# Designing an antibody Fv against HlyU

The site on the transcriptional activator HlyU from Hyphomicrobiales posed a problem of mixed chemistry. Acidic and basic side chains lay among aromatic rings and amides, spread over helices, strands and loops. A binder had to cover this surface without burying polar groups unpartnered. All structures and binding outcomes here were predicted in silico by modelling the interface, not measured.

Target sequence: MASFLSNILSIFSGGGKSAEPSGTAAEPVEHGGCLIHATPIREGSQFRLAGRIEKDVNGEVLERTFVRADVFTSMDDAVEYTVKKAQQIIDQNGPSLFADGAKSRSA

Starting Fv: VH: QVQLVQSGAEVKKPGSSVKVSCKASGGTFDVNRISWVRQAPGQGLEYLGWIQPYDGDTKYNEKFKGRVTITADKSTSTAYMELSSLRSEDTAVYYCARNLGDVLGEEAFDYWGQGTMVTVSS VL: DVVMTQSPLSLPVTLGQPASISCRSSQSVYFFKDIYLLYWFQQRPGQSPRRLIYKASERDSGVPDRFSGSGSGTDFTLKISRVEAEDVGVYYCMQDLYFPFTFGQGTKLEIK

The two are predicted to dock like this:
């Protein structure tokens, strides 16, 4: 099966038009064999820390989503902190993060 | 306001098991982590592990070598910690505490249960 | 495991005088930017721990402003500017950057 990195990048760049602006759409970040997508949630003038972590396990892409209490006035800050939180989730959980095999759940 | 209310004191014999409950109210139980911490008489605090009630995910301190089991019942907003093969050195007050896991730490270990004394004696 | 070392372990203080408690971690508890995942708890006699400080320096809601936290890297300090009778208890630092989460040994504050 093709890497989920390859599949995700295809979907993300699916328009085939201009390169994505670095400040408006977060590029996926690889960490610990996982792919991190920072997707902060807009709440009025603030952005809530939120994202998902994906891993290819035996040809299937499993996903772990997370939302936290943190809010930021800058989208760039929200993205940076989301990536760092995802890395912490991966590091603290280790192999257990995807051990239950659930296709999608919170983390 | 979040409250964590624990079950009452227990007296146990060596080799048995104990199961302590922690009932949460005033918050969103399903999205919080519930952590367990113990304190032997006259000693400091020792971390046991956590559970996320919404999916049952757990993480345990390896020091307890599989003797600890943490579970949750979403329908009653209650977490449980079971410690098996009890020894005299397991005599301690056992606390539950909430932890949302936020990066700014605002909701990390901000609410604690009242504690449950577990005494292991022959 | 990350070892948290507090000093002093026993702290007799005259009422109205300042107190200072040190906490040193065996590894940096730096998370990102200027955030350290370092906490201070107060445990009054016979009570559960109560959080005082998070992010090394942020005072929890309802905690008197005579309490302050500072530090970076591996060295952190809790200060009480004017000790009151209600401050008697044991103070613990804790980190939650690395699993398992770990506490200092505790500092017992007493009025002499």
């Amino acid at each position: 099966m093709a890497s989920f990195l390859s599949n995700i990048l295809s979907i993300f760049s699916g328009g085939g038009k201009s390169a994505e602006p670095s400040g408006t759409a977060a590029e996926p970040v690889e960490h610990g064999g996982c792919l991190i997508h920072a997707t902060p949630i807009r709440e009025g003038s603030q952005f809530r820390l939120a994202g998902r972590i994906e891993k290819d396990v035996n040809g299937e892409v499993l996903e772990r989503t997370f939302v936290r209490a943190d809010v930021f006035t800058s989208m760039d800050d929200a993205v940076e902190y989301t990536v760092k939180k995802a890395q912490q989730i991966i590091d603290q959980n280790g192999p257990s993060l995807f051990a239950d095999g659930a296709k999608s759940r919170s983390a | 306001q979040v409250q964590l209310v624990q079950s009452g004191a227990e007296v146990k014999k060596p080799g048995s098991s104990v199961k302590v409950s922690c009932k949460a109210s005033g918050g969103t139980f399903d999205v919080n982590r519930i952590s367990w911490v113990r304190q032997a008489p006259g000693q400091g605090l020792e971390y046991l592990g956590w559970i996320q009630p919404y999916d049952g995910d757990t993480k345990y301190n390896e020091k307890f070598k599989g003797r600890v089991t943490i579970t949750a019942d979403k329908s009653t907003s209650t977490a449980y910690m079971e410690l098996s093969s009890l020894r005299s050195e397991d005599t301690a007050v056992y606390y539950c505490a909430r932890n949302l896991g936020d990066v700014l730490g605002e909701e990390a270990f901000d609410y604690w249960g009242q504690g449950t004394m577990v005494t292991v004696s022959s | 495991d990350v070892v948290m070392t507090q000093s002093p372990l026993s702290l007799p203080v005259t009422l109205g005088q300042p107190a200072s408690i040190s906490c040193r971690s065996s590894q940096s508890v730096y998370f990102f930017k200027d955030i350290y995942l370092l906490y201070w708890f107060q445990q009054r006699p016979g009570q559960s721990p109560r959080r005082l400080i998070y992010k090394a320096s942020e005072r929890d809601s309802g905690v008197p402003d005579r309490f302050s936290g500072s530090g970076s890297g591996t060295d952190f300090t809790l200060k009480i500017s004017r000790v009151e009778a209600e401050d008697v208890g044991v103070y613990y630092c804790m980190q939650d950057l690395y699993f398992p989460f770990t506490f200092g040994q505790g500092t017992k504050l007493e009025i002499k």

HC and LC mark the binder's heavy and light chains, and residues without either label belong to the target. Numbering is sequential along each chain.

## Candidate 1: HC p.Asp102Tyr, LC p.Phe31Ile, LC p.Asp96Ile

In the starting design, HC Asp102 lay near the like-charged Asp70, LC Phe31 rested against Lys84 and Gln88, and the LC Asp96 backbone hydrogen-bonded to Gln92. When these substitutions were introduced, the predicted complex was far weaker. No reliable binding geometry emerged, so the cause remained unclear, and the starting design was kept.

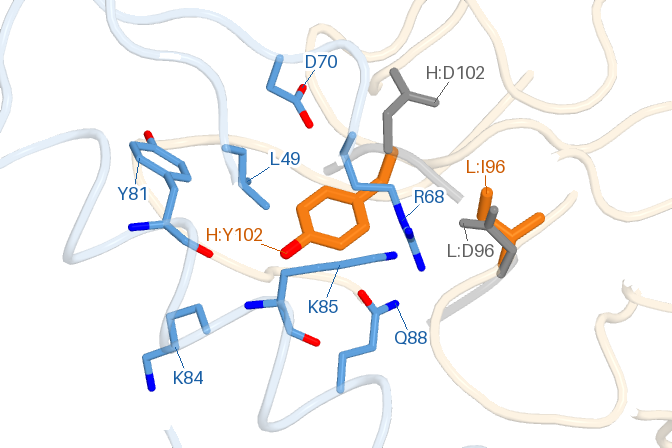
HC p.Asp102Tyr and LC p.Asp96Ile overlaid on the earlier pose near Arg68, Asp70 and Gln88, with old side chains gray, new ones orange and target residues blue. Here and below, any dashes link polar atoms that lie close in one sampled model; the text counts only contacts that most of the models share.

## Candidate 2: HC p.Asn32Gln, LC p.Phe31His

HC Asn32 had no stable target contact, while LC Phe31 met Lys84 and Gln88. The variant's predicted grip tightened, making it the best design so far.

LC His31 retained only Lys84, and HC Gln32 found no partner. Elsewhere, packing appeared between HC Val103 and Tyr81 and between LC Phe99 and Gln92, while other contacts lapsed. The substituted residues' own contacts did not explain the gain.

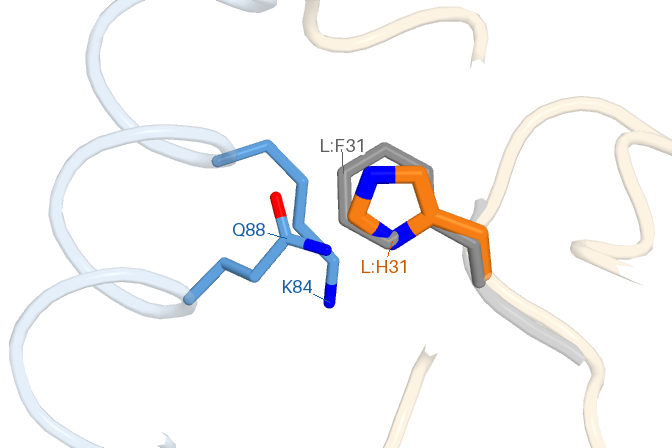
LC p.Phe31His beside Lys84 and Gln88, with the old binder overlaid on the new pose.

## Candidate 3: HC p.Asp57Ser, HC p.Phe109Arg, LC p.His31Phe

HC Asp57 only grazed Asn93 and Arg105, HC Phe109 had no lasting target contact, and LC His31 leaned on Lys84. In the calculation, these substitutions appeared to boost binding greatly, and all were carried forward.

The pose shifted. HC Ser57 hydrogen-bonded to the backbone and side chain of Ser106, HC Asp55 also engaged Ser106, and HC Trp50 reached Ala107. The restored LC Phe31 regained Gln88, while HC Arg109 made no stable contact. A small hydroxyl side chain plausibly suited the target's C-terminal end, though its share was not isolated.

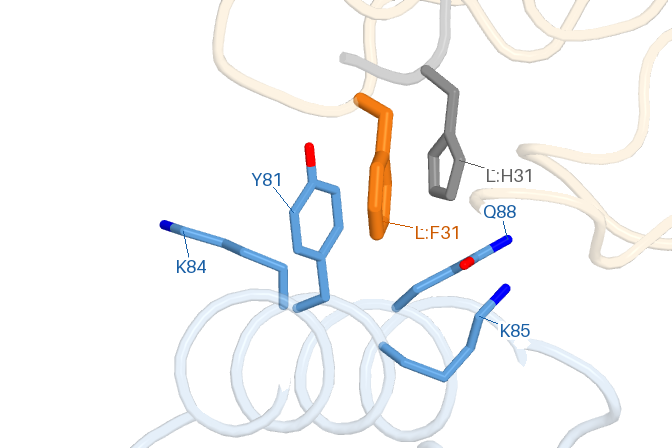
LC p.His31Phe among Tyr81, Lys84, Lys85 and Gln88.

## Candidate 4: HC p.Val103Tyr, LC p.Phe32Arg

HC Val103 brushed Asp70, and LC Phe32 lay across Glu80, Tyr81 and Lys84. Predicted affinity class for this pair: severely compromised. The variant could not be placed with confidence. Tyrosine may have crowded the loop around Asp70, or arginine may have been repelled by Lys84.

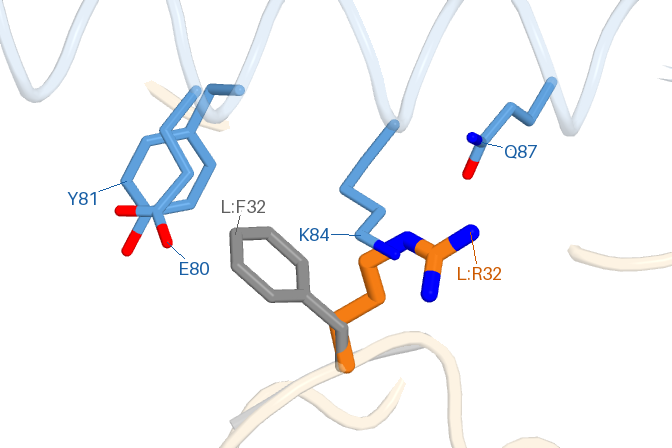
LC p.Phe32Arg overlaid on the earlier pose near Glu80, Tyr81 and Lys84.

## Candidate 5: HC p.Tyr54Arg, LC p.Phe32His

HC Tyr54 sat against Leu9 and Phe12, and LC Phe32 against Glu80, Tyr81 and Lys84. When both were replaced, the modelled complex was about as tight as before, and neither substitution was kept.

HC Arg54 hydrogen-bonded to Thr65 and Ser106. LC His32 preserved the ring's packing and added a hydrogen bond to Glu80. Losses elsewhere, including one bond from HC Ser57 to Ser106, may have offset these gains.

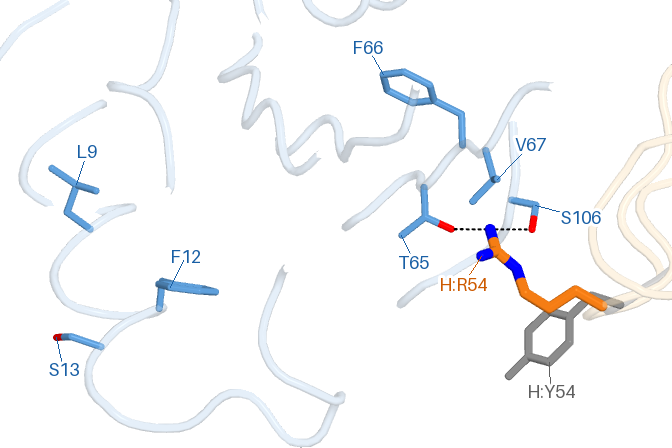
HC p.Tyr54Arg with Leu9, Phe12, Thr65 and Ser106.

## Candidate 6: HC p.Gln52Phe, HC p.Ser57Asp

HC Gln52 skimmed Phe12 and Ser106, and HC Ser57 hydrogen-bonded to Ser106. The variant's computed grip loosened sharply.

HC Phe52 settled against Ala107, which HC Trp50 lost, and HC Asp57 formed a salt bridge with Arg105. The new ring may have displaced the tryptophan, and the ion pair may have been a poor exchange for the serine's hydrogen bonds.

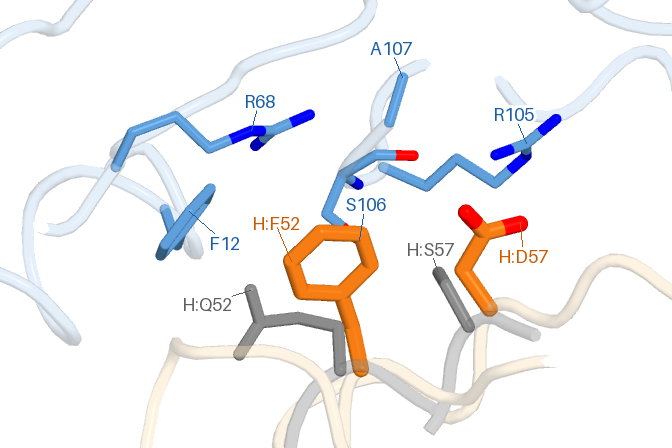
HC p.Ser57Asp and HC p.Gln52Phe near Arg105, Ser106 and Ala107.

## Candidate 7: HC p.Gly105His, LC p.Phe32Lys

The HC Gly105 backbone bonded to Asp70, while LC Phe32 covered Glu80, Tyr81 and Lys84. As modelled, the pair appeared to compromise binding severely.

HC His105 kept its backbone bond and added contacts with Val71, Phe72 and Tyr81. LC Lys32 left the ring's patch for Gln87. Losing that aromatic packing was a plausible cause, although replacing a flexible glycine could also have strained the loop.

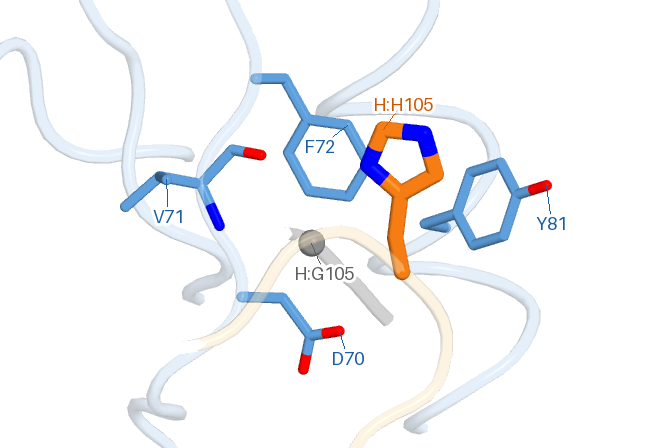
HC p.Gly105His with Asp70, Val71, Phe72 and Tyr81.

## Candidate 8: HC p.Arg33Ser, LC p.Phe32Leu, LC p.Tyr98Phe

HC Arg33 stood near the similarly positive Arg68, LC Phe32 occupied its patch around Tyr81, and LC Tyr98 scarcely reached Gln92. Expected affinity was heavily compromised.

HC Ser33 had no stable contact, LC Leu32 touched the same residues as the ring, and LC Phe98 remained marginal. The contacts did not explain the loss, since an apparent repulsion vanished and LC Lys33 even gained a salt bridge to Asp77.

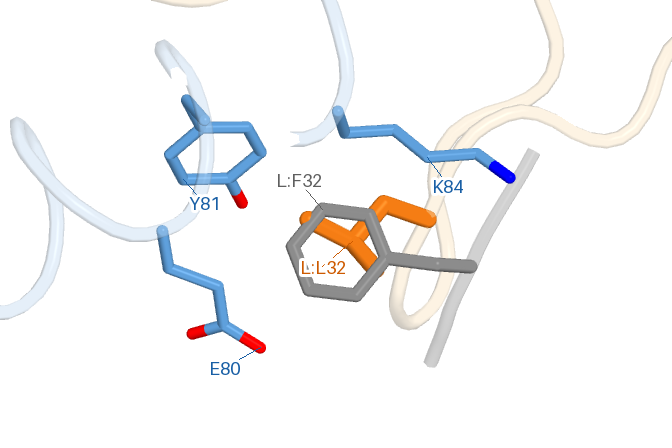
LC p.Phe32Leu against Glu80, Tyr81 and Lys84.

## Candidate 9: HC p.Val103His, LC p.Phe31Glu, LC p.Phe32Val

HC Val103 lightly touched Asp70, while LC Phe31 and LC Phe32 together covered the helix face from Glu80 to Gln88. With these substitutions introduced, the predicted complex was much weaker. No dependable pose was found. Removing both rings may have cost too much packing, since their flat faces suited the hydrocarbon stem of Lys84.

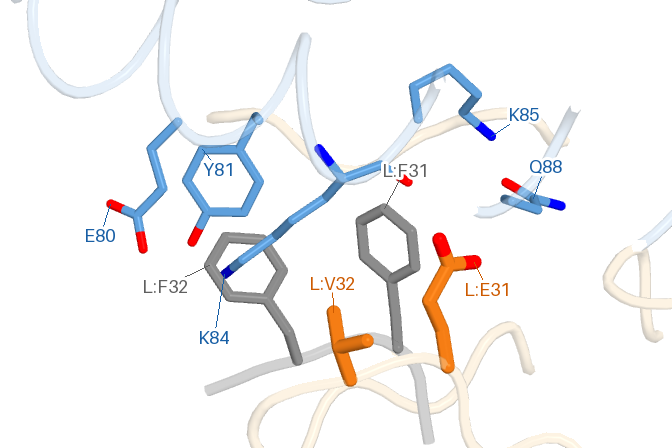
LC p.Phe31Glu and LC p.Phe32Val near Glu80, Tyr81, Lys84 and Gln88.

## Candidate 10: HC p.Gln52Ile, LC p.Phe101Ile

HC Gln52 made glancing contact with Phe12 and Ser106, as did LC Phe101 with Gln92. The modelled grip of this variant tightened, and it became the best design so far.

HC Ile52 nestled against Ser106 and Ala107, while LC Ile101 had no steady partner. Unlike phenylalanine at HC position 52, isoleucine left HC Trp50 on Ala107. A compact hydrophobic group probably fitted better there, though the LC substitution may also have contributed.

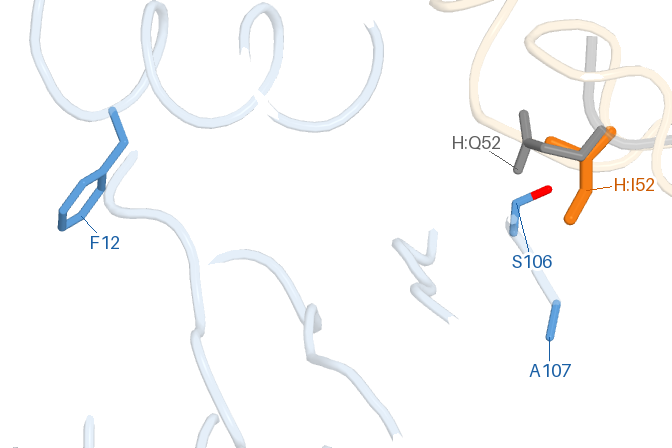
HC p.Gln52Ile with Phe12, Ser106 and Ala107.

## Candidate 11: HC p.Asp55Ser, HC p.Lys59Gln, LC p.Phe99Ser

HC Asp55 hydrogen-bonded to Ser106 and HC Lys59 to Asn93, while LC Phe99 rested on Gln92. In the prediction, these substitutions appeared to compromise binding badly.

The pose moved, HC Ser55 merely brushed Asn93 and Ser96, and the other two new residues disengaged. HC Ile52 also lost Ser106 and Ala107. The shorter side chains probably removed several supports at once.

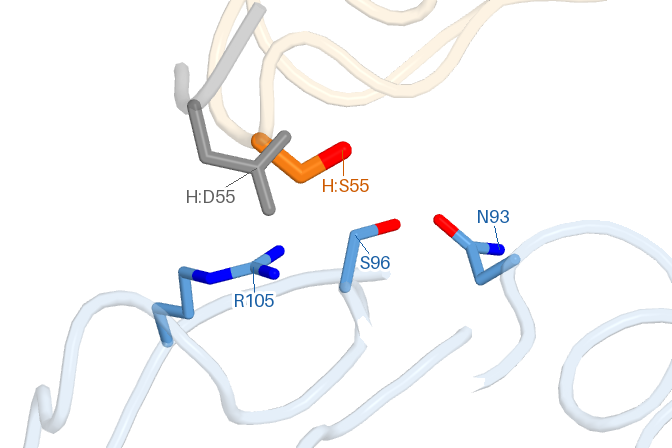
HC p.Asp55Ser near Asn93, Ser96 and Arg105, with the old binder overlaid on the new pose.

## Candidate 12: HC p.Val31Met, HC p.Asp102Lys, HC p.Leu104Tyr

HC Val31 touched Ile8, and HC Leu104 lay against Asp70 and Tyr81. HC Asp102, although near Asp70, now formed salt bridges with Arg68 and Lys85. Computed affinity class for the trio: strongly compromised. No trustworthy pose resulted. Reversing the charge between two basic target residues was a likely cause, but the larger side chains could also have clashed.

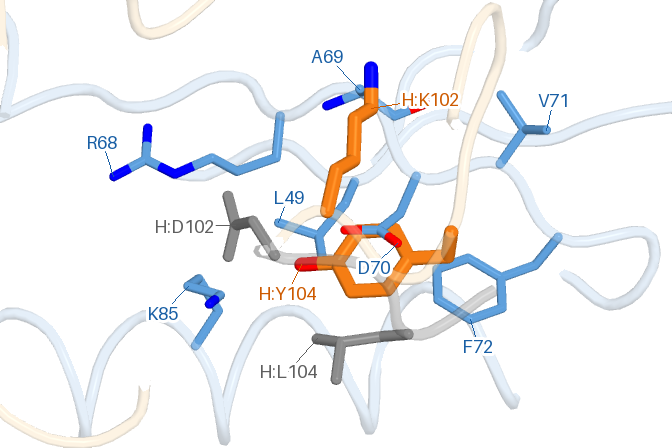
HC p.Leu104Tyr and HC p.Asp102Lys overlaid on the earlier pose near Arg68, Asp70 and Lys85.

## Candidate 13: HC p.Asp55Arg, LC p.Ile35Arg

HC Asp55 held Ser106 through hydrogen bonds, and LC Ile35 leaned on Tyr81. When the arginines were introduced, the complex was predicted to be far weaker. Its geometry was uncertain. Long cationic side chains may have fitted poorly at sites flanked by Arg105 and the target helix's lysines.

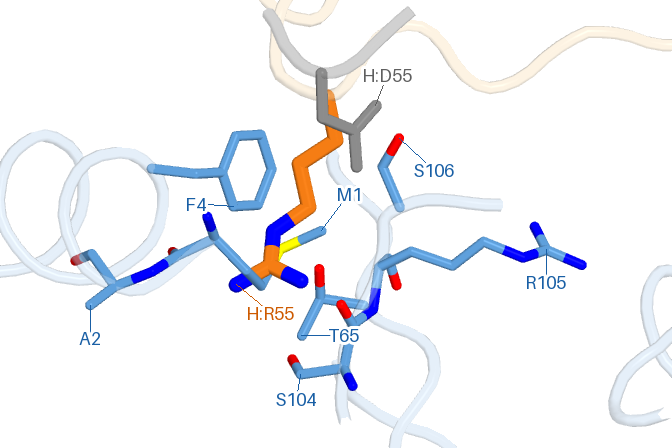
HC p.Asp55Arg overlaid on the earlier pose near Phe4, Arg105 and Ser106.

## Candidate 14: HC p.Arg33Gly, HC p.Ser57Arg

HC Arg33 lay close to Arg68, and HC Ser57 bonded to Ser106. The variant's expected grip loosened drastically, and no convincing arrangement emerged. Arginine may have been too large for the serine's place, or glycine may have left the first HC loop too flexible.

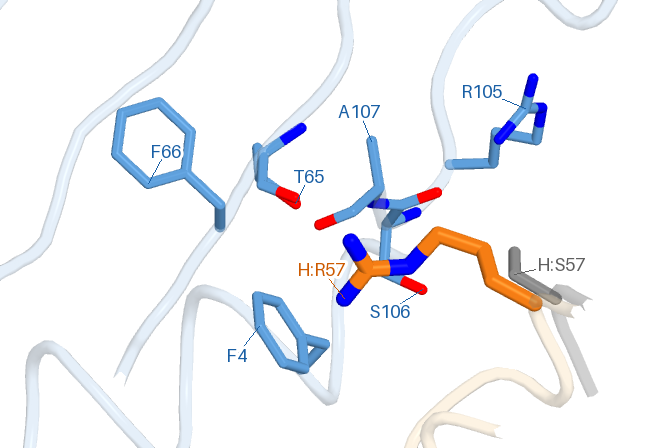
HC p.Ser57Arg overlaid on the earlier pose near Arg105, Ser106 and Ala107.

## Candidate 15: HC p.Ser57Asp, HC p.Val103Ile

HC Ser57 bonded to both the backbone and side chain of Ser106, while HC Val103 grazed Asp70. By the calculation, this pair appeared to compromise binding.

HC Asp57 still touched Ser106 but traded the hydrogen bonds for a salt bridge with Arg105. HC Ile103 stayed peripheral. As in candidate 6, this suggested that serine suited the position better than aspartate, though neither comparison isolated it.

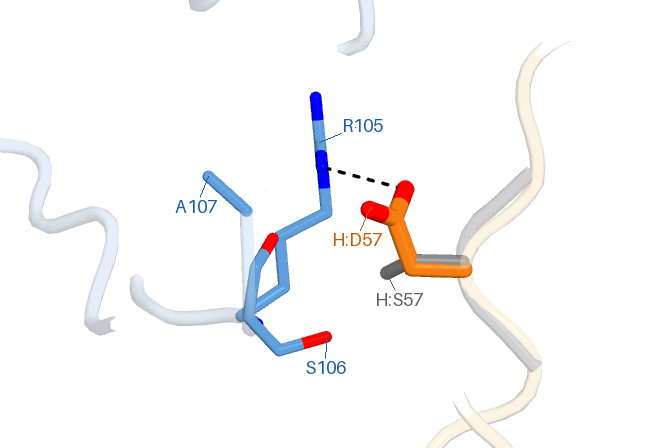
HC p.Ser57Asp beside Arg105, Ser106 and Ala107.

## Candidate 16: HC p.Lys59Pro, HC p.Asp102Pro

HC Lys59 hydrogen-bonded to Asn93, and HC Asp102 bridged Arg68 and Lys85. Predicted affinity for the double proline variant was greatly compromised.

The binder shifted, HC Pro59 had no lasting contact, and HC Pro102 hardly reached Asp70 and Lys85. Proline offers neither a charge nor a backbone NH, so lost polar interactions and altered backbone shape were both plausible causes.

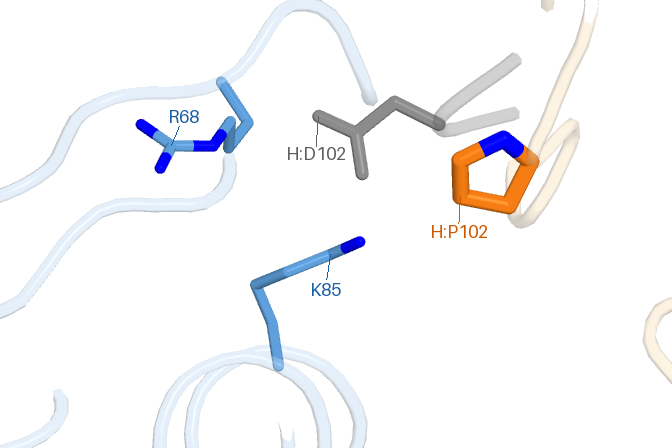
HC p.Asp102Pro with Arg68 and Lys85.

## The resulting design

Candidate 10 was the overall best, with far better predicted binding than the start and a confidently modelled interface. It carried HC p.Asn32Gln, HC p.Gln52Ile, HC p.Asp57Ser, HC p.Phe109Arg and LC p.Phe101Ile.

Final Fv: VH: QVQLVQSGAEVKKPGSSVKVSCKASGGTFDVQRISWVRQAPGQGLEYLGWIIPYDGSTKYNEKFKGRVTITADKSTSTAYMELSSLRSEDTAVYYCARNLGDVLGEEARDYWGQGTMVTVSS VL: DVVMTQSPLSLPVTLGQPASISCRSSQSVYFFKDIYLLYWFQQRPGQSPRRLIYKASERDSGVPDRFSGSGSGTDFTLKISRVEAEDVGVYYCMQDLYFPITFGQGTKLEIK

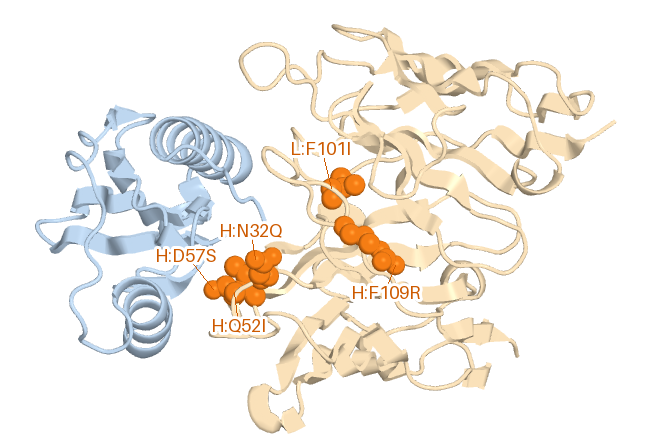
The whole final complex, with the target pale blue, the binder pale orange and side chains differing from the start as orange spheres.

## What the predictions favored

Every candidate combined substitutions, so preferences at single positions remained inferences. At the target's C-terminal end, the predictions favored short hydrogen-bonding side chains, HC Asp55 and HC Ser57, on Ser106. Beside them, compact HC Ile52 and aromatic HC Trp50 covered Ala107.

At the central loop, they favored an acidic HC Asp102 between Arg68 and Lys85, with the backbone from HC Leu104 to HC Glu106 bonding to Asp70 and Val71. Along the helix, they favored flat rings at LC positions 31 and 32, with phenylalanine retained and histidine apparently tolerated. LC Lys33 paired with Glu80, LC Ile35 met Tyr81, LC Phe99 covered Gln92, and HC Lys59 bonded to Asn93.

The predictions argued against combinations that removed those rings, replaced HC Asp55 or HC Asp102, charged HC position 57, or put a ring at HC position 52 or 103. Removing an apparent charge clash was no safe shortcut either: every candidate that replaced HC Arg33 or HC Asp102 was predicted to bind far more weakly.